# Minibinder variants against a Microbacteriaceae antibiotic biosynthesis monooxygenase

Target sequence: MVFANVGTLGTLPGRRDELVALLTRPSDELASIGCLRYDVGVAHDHPDTVFVAELWMSQEAHAASLGLPSVRAAIEEAMPLLSGEMGGFRFDVVGSPLADGLAP

Starting binder: SPGYTEIQDERLRILEVLLEMFQRALKTATGEKRRLLKEGIAAIKKFVAEAPGKSPEEFEREFRALFEYLKRVLRAVQ

Structure prediction before any mutation:
Amino acid sequence: MVFANVGTLGTLPGRRDELVALLTRPSDELASIGCLRYDVGVAHDHPDTVFVAELWMSQEAHAASLGLPSVRAAIEEAMPLLSGEMGGFRFDVVGSPLADGLAP
Amino acid sequence: SPGYTEIQDERLRILEVLLEMFQRALKTATGEKRRLLKEGIAAIKKFVAEAPGKSPEEFEREFRALFEYLKRVLRAVQ
């Protein structure tokens, strides 16, 4: 069952673009381990917040990704940029109205 | 893991990364930075050891407090 991880990461003042750059580095590894989509977003009225929306083939694939050396290294590089504020939701995708070839 | 929710597993993984960062920084740290790193490491280890006995609400509340603290330690040692 497709698994979604949608959240926010707070940054220190002036460090939002650095976190965006880090999280948007090209990666073939995420797709190979079952990441279907990884979007990084910003909002004009939230200058110290980065939004992340992830879709995974399964909850197990997402959990396994957290053990990858590349993912752990990215988390480590991000830590100095973070304020400590974070939020989010996890959910199973039960359907999609779009028929565009993106799972589900 | 079967004993944790998806959010709890992610939280524990974040703490593993912070633990590794603090342990690496400790190798070259002196003075006050060394003391702060040791205290941060001890706090992470204590939380992880106590995690199996926590309700999801207790886990999240205590994780958020711990993460705020660890971020302050990280800022102080850099």

None of these binders was made or assayed; all structures and binding effects are computed predictions.

## The first helix

Carrying Val17 to Met, the binder formed a weaker predicted interaction than the starting design, which remained the reference. Val17 had rested against the target's Arg72, Ile75 and Glu76, whereas the methionine variant could not be placed reliably. The longer side chain may not have fitted so close to that target helix.

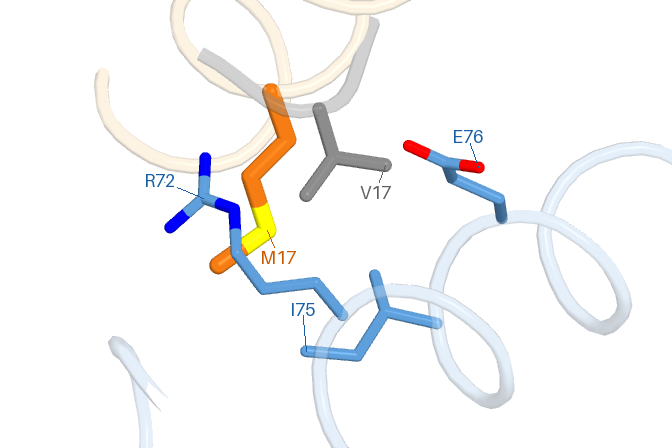
Val17 to Met, with the old side chain in gray, the new one in orange, and target residues Arg72, Ile75 and Glu76 in blue. The close-ups each come from a single predicted structure, whose polar contacts are dashed; the text goes by what most predictions agree on, which may be fewer bonds.

With Glu6 to Asp, predicted binding went up sharply, and this variant became the reference. Both acids touched the target's Phe3 and Gln59, but aspartate traded hydrogen bonds with Gln59 and Arg90 for one with His62 and a salt bridge to Arg90. The shorter side chain probably positioned its charge better.

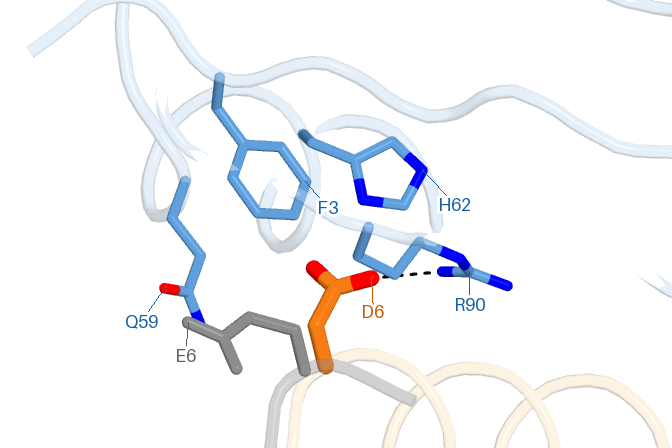
Glu6 to Asp, with target residues Phe3, Gln59, His62 and Arg90.

## Around the target's Met79 and Arg90

Put simply, Leu74 to Gly made the binder stick far less tightly in the prediction. Leu74, on the binder's third helix, had leaned on the target's Met79; without it, no dependable binding arrangement emerged. Glycine removed a hydrophobic side chain and may also have loosened the helix.

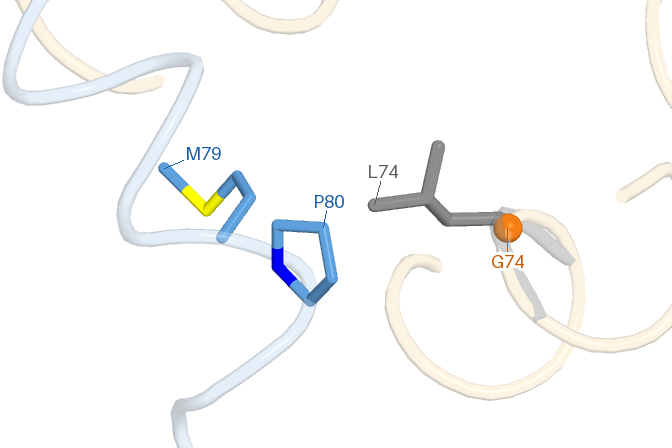
Leu74 to Gly, overlaid on the reference's pose, with target residues Met79 and Pro80.

When introduced into the binder, Asp6 to Asn severely impaired modelled binding. The complex became uncertain, so the new contacts were unknown. Asparagine is about the size of aspartate but neutral, which suggested that the salt bridge to the target's Arg90 had mattered.

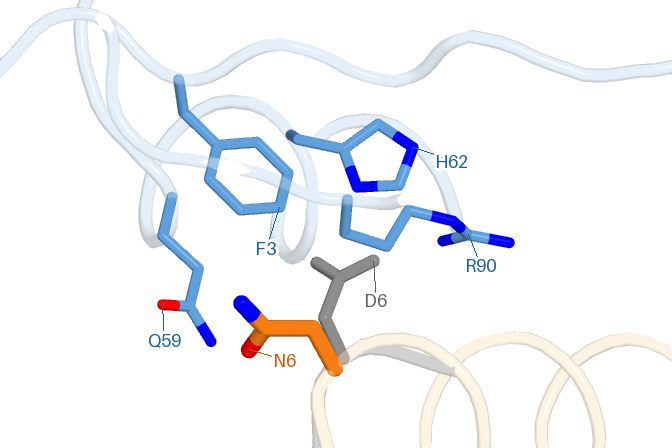
Asp6 to Asn, overlaid on the reference's pose, with target residues Phe3, Gln59, His62 and Arg90.

Phe67 to Arg was a probable impairment, and a large one. The ring had extended from the binder's third helix onto the target's Met79, Gly84 and Met86, and the arginine variant found no convincing fit. A charged group was presumably ill suited to this nonpolar patch.

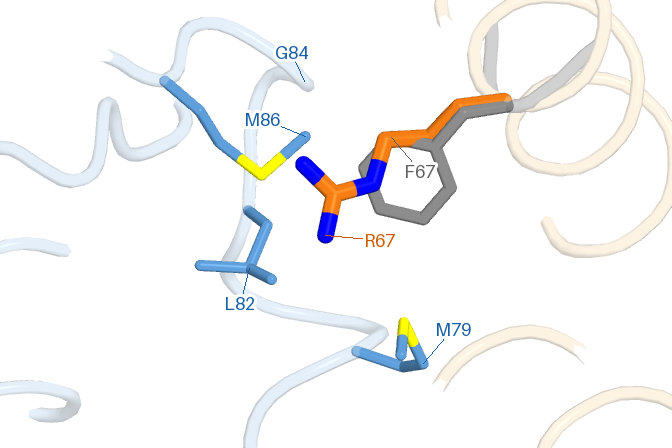
Phe67 to Arg, overlaid on the reference's pose, with target residues Met79, Leu82, Gly84 and Met86.

The Ile7 to Arg variant showed a large loss in predicted affinity. Like isoleucine, arginine lay against the target's Arg90, and it added a hydrogen bond to the Gly88 backbone. Elsewhere, the binder's Arg11 was no longer near Arg90, and its Met21 lost contact with the target's Met79. Pressing two positive side chains together likely cost more than the new bond returned.

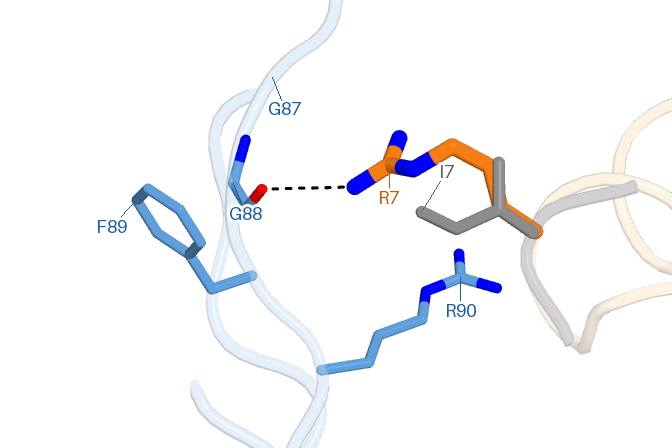
Ile7 to Arg, with target residues Gly87, Gly88, Phe89 and Arg90.

Carrying Phe67 to Val, the binder formed a far weaker computed interaction than the reference. No trustworthy placement was found. Valine is hydrophobic but was probably too small to span the target's Met79, Gly84 and Met86 as the ring had done.

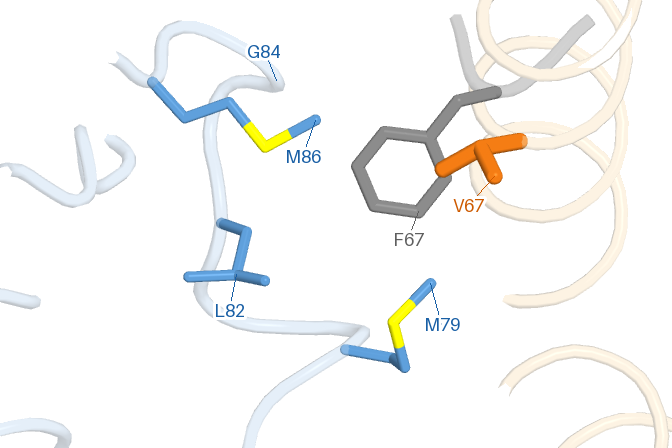
Phe67 to Val, with target residues Met79, Leu82, Gly84 and Met86.

## Beside the target's Arg72 and Leu82

With Arg13 to Val, predicted binding rose greatly, and the change was carried forward. Arg13, on the first helix, had touched the target's Leu66 while sitting near the similarly charged Arg72; valine made contact with both. Relief of that repulsion plausibly outweighed the loss of a salt bridge from the binder's Glu20 to Arg72.

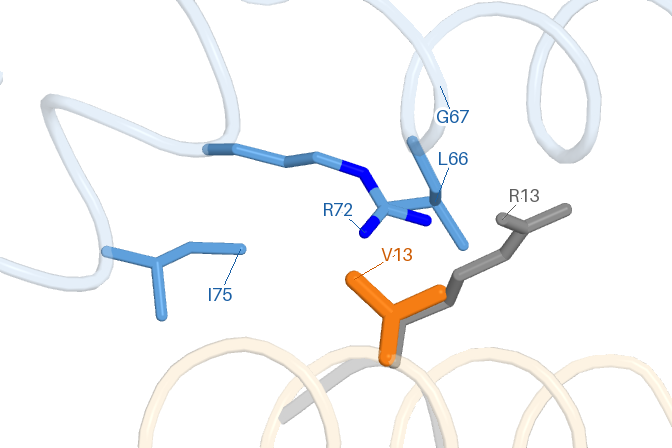
Arg13 to Val, with target residues Leu66, Gly67, Arg72 and Ile75.

Lys71 to Tyr was predicted to make the binder stick less tightly. Lys71, on the third helix, had touched the target's Leu82 and hydrogen-bonded to the backbone of Met79 and Leu82. Tyrosine kept these interactions and added packing against Met79 and Ser83, so the contacts did not explain the decline.

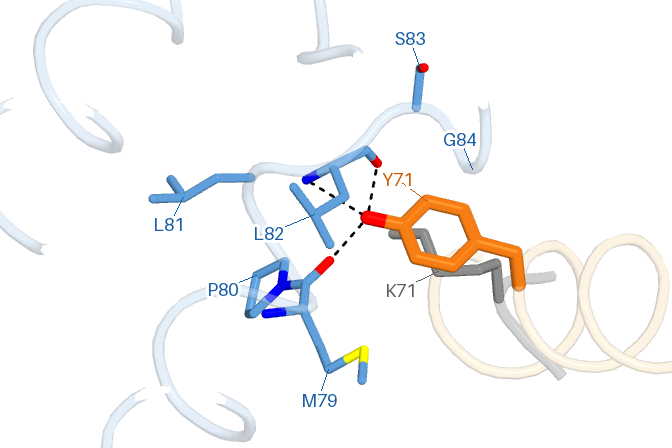
Lys71 to Tyr, with target residues Met79 through Gly84.

When introduced instead, Lys71 to Leu improved modelled binding and gave the new reference. Leucine gave up the backbone hydrogen bonds and nestled against the target's Met79 and Leu82. The binder's Arg64 and Leu74 gained packing against the target's Met86 and Pro80, respectively, and its Arg75 bonded to the Leu82 backbone. A compact nonpolar residue may have let the whole helix settle more closely.

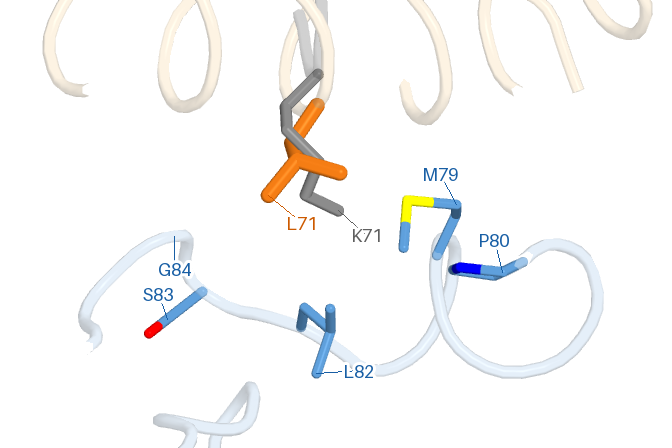
Lys71 to Leu, with target residues Met79, Pro80, Leu82, Ser83 and Gly84.

## The binder's acidic positions

Asp6 to Leu was a probable impairment of binding. Leucine touched the target's Phe3, Gln59 and Arg90 but could form neither the His62 hydrogen bond nor the Arg90 salt bridge. At the target's Met86, the binder's Arg11 gained a contact and its Phe63 lost one. Packing alone apparently could not replace the polar interactions.

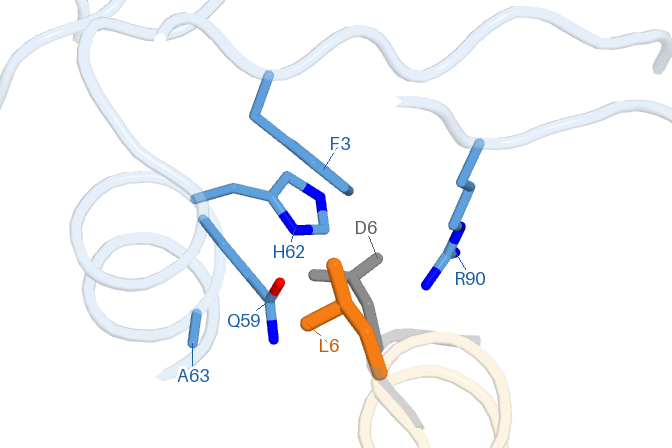
Asp6 to Leu, with target residues Phe3, Gln59, His62, Ala63 and Arg90.

The Glu68 to Pro variant showed essentially no change in predicted affinity and was not kept. Glu68, on the third helix, had been near the target's negatively charged Glu85. Proline only grazed Ser83 and Gly84, while the binder's Phe67 gained contact with the target's Leu82. Any repulsion removed was perhaps minor.

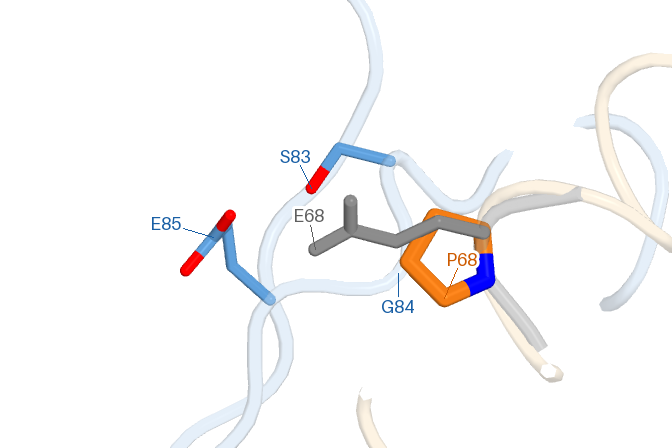
Glu68 to Pro, with target residues Ser83, Gly84 and Glu85.

Carrying Glu10 to Trp, the binder formed a weaker predicted interaction than the reference. Glu10 had touched the target's Leu66 and formed a salt bridge with Arg90; tryptophan lay against Met86 and Arg90 instead. The binder's Ile7 reached the target's Glu60, but its Asp6 lost hold of Phe3, Gln59 and His62. Besides removing a charge pair, the bulky ring seemed to displace this end of the first helix.

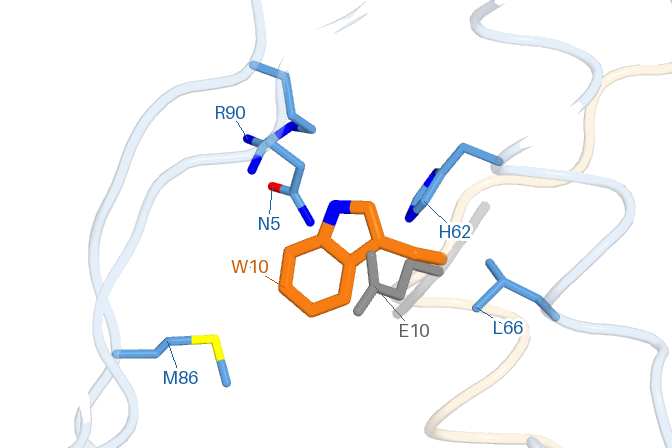
Glu10 to Trp, with target residues Asn5, His62, Leu66, Met86 and Arg90.

## Along the target from Ile75 to Met86

With Ile14 to Tyr, predicted binding stayed put, as did the reference. Ile14, on the first helix, had only brushed the target's Ile75 and Met79, whereas tyrosine packed against both and Met86. The binder's Phe67 gained contact with the target's Leu82, and its Val17 lost contact with Arg72. The fuller packing brought no evident net benefit.

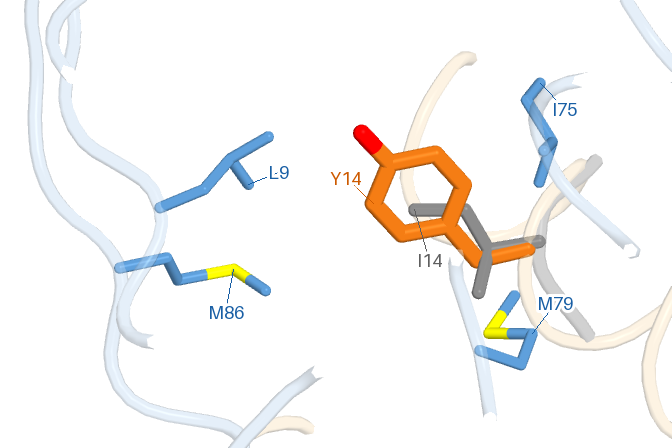
Ile14 to Tyr, with target residues Leu9, Ile75, Met79 and Met86.

Put simply, Ile14 to Met left the modelled binder sticking about as before, and it was not adopted. Methionine made only glancing contact with the target's Met79 and Met86, so one loosely engaged hydrophobic residue appeared to stand in for another.

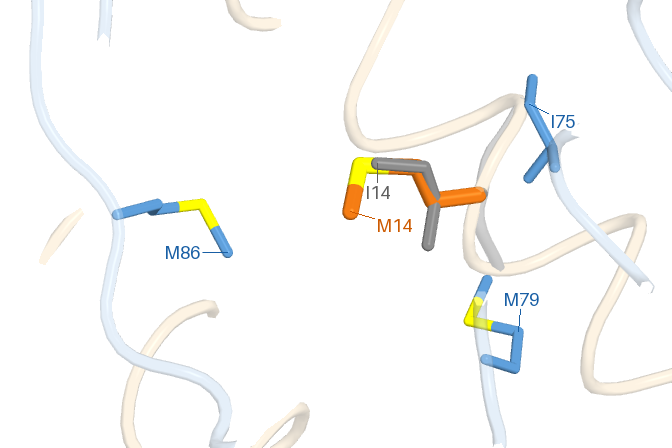
Ile14 to Met, with target residues Ile75, Met79 and Met86.

When introduced into the binder, Glu68 to Leu had no appreciable effect on computed binding and was set aside. Leucine removed the negative charge near the target's Glu85 and rested on Gly84. As with proline, the result suggested that this charge mattered little.

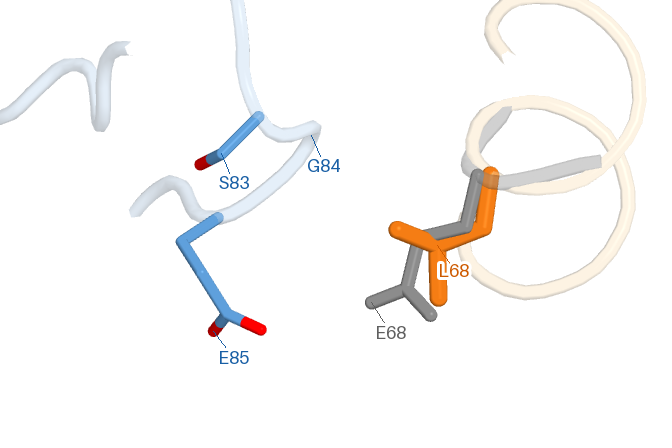
Glu68 to Leu, with target residues Ser83, Gly84 and Glu85.

Leu18 to Met was a probable wash, so leucine stayed. Both side chains reached from the binder's first helix to the target's Met79, consistent with their similar size and nonpolar character.

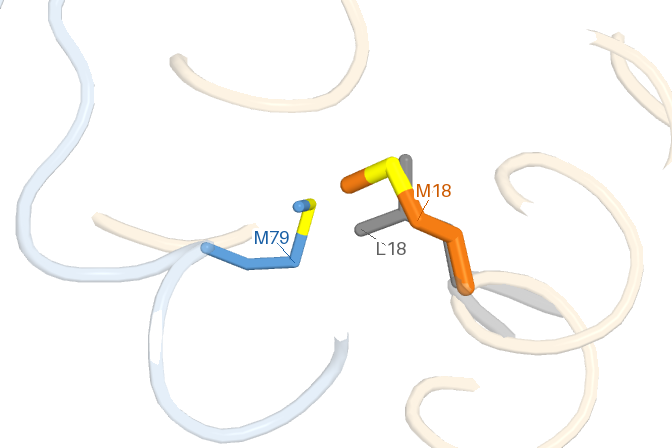
Leu18 to Met, with target residue Met79.

The Leu18 to Gly variant showed about the same predicted affinity and did not replace the reference. Glycine scarcely reached the target's Met79. The binder's Phe67 exchanged contact with Met79 for Leu82, and its Arg75 lost the bond to the Leu82 backbone. The leucine's packing therefore seemed dispensable.

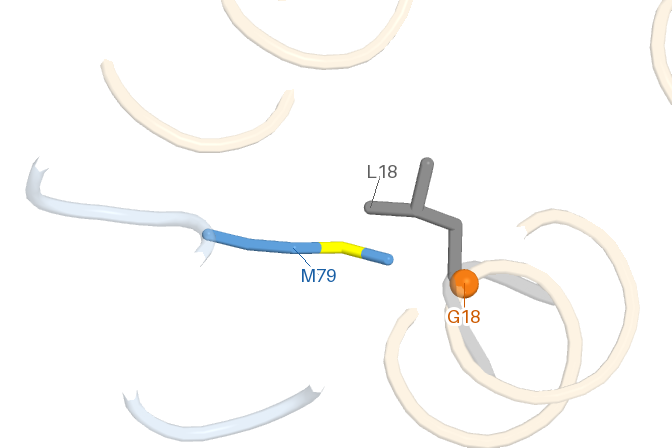
Leu18 to Gly, with target residue Met79.

## The whole interface

The best design combined Glu6 to Asp, Arg13 to Val and Lys71 to Leu. It was predicted to bind far better than the start, with a confidently modelled interface.

Final binder: SPGYTDIQDERLVILEVLLEMFQRALKTATGEKRRLLKEGIAAIKKFVAEAPGKSPEEFEREFRALFEYLLRVLRAVQ

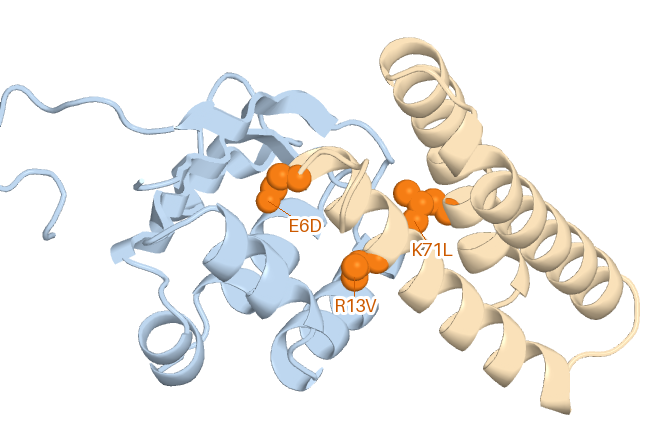
The final complex, with the target in pale blue, the binder in pale orange, and side chains that differ from the start as orange spheres.

On the binder's first helix, the predictions favored acids facing the target's Arg90: a short aspartate at position 6, which also reached His62, and glutamate at 10, with nonpolar isoleucine at 7. They favored small, nonpolar valines at 13 and 17, along the target's surface from Leu66 to Glu76. On the third helix, they favored a large aromatic ring at 67 and leucines at 71 and 74, gathered around the target's Met79 and the loop beyond it. Binder positions 14, 18 and 68 tolerated the changes tried.

The predictions argued against positive charge at binder positions 7 and 13, next to the target's arginines, and against the neutral replacements tried at 6 and 10. They also disfavored a longer side chain at 17, tyrosine at 71, a charge at 67, and loss of hydrophobic bulk at 67 or 74.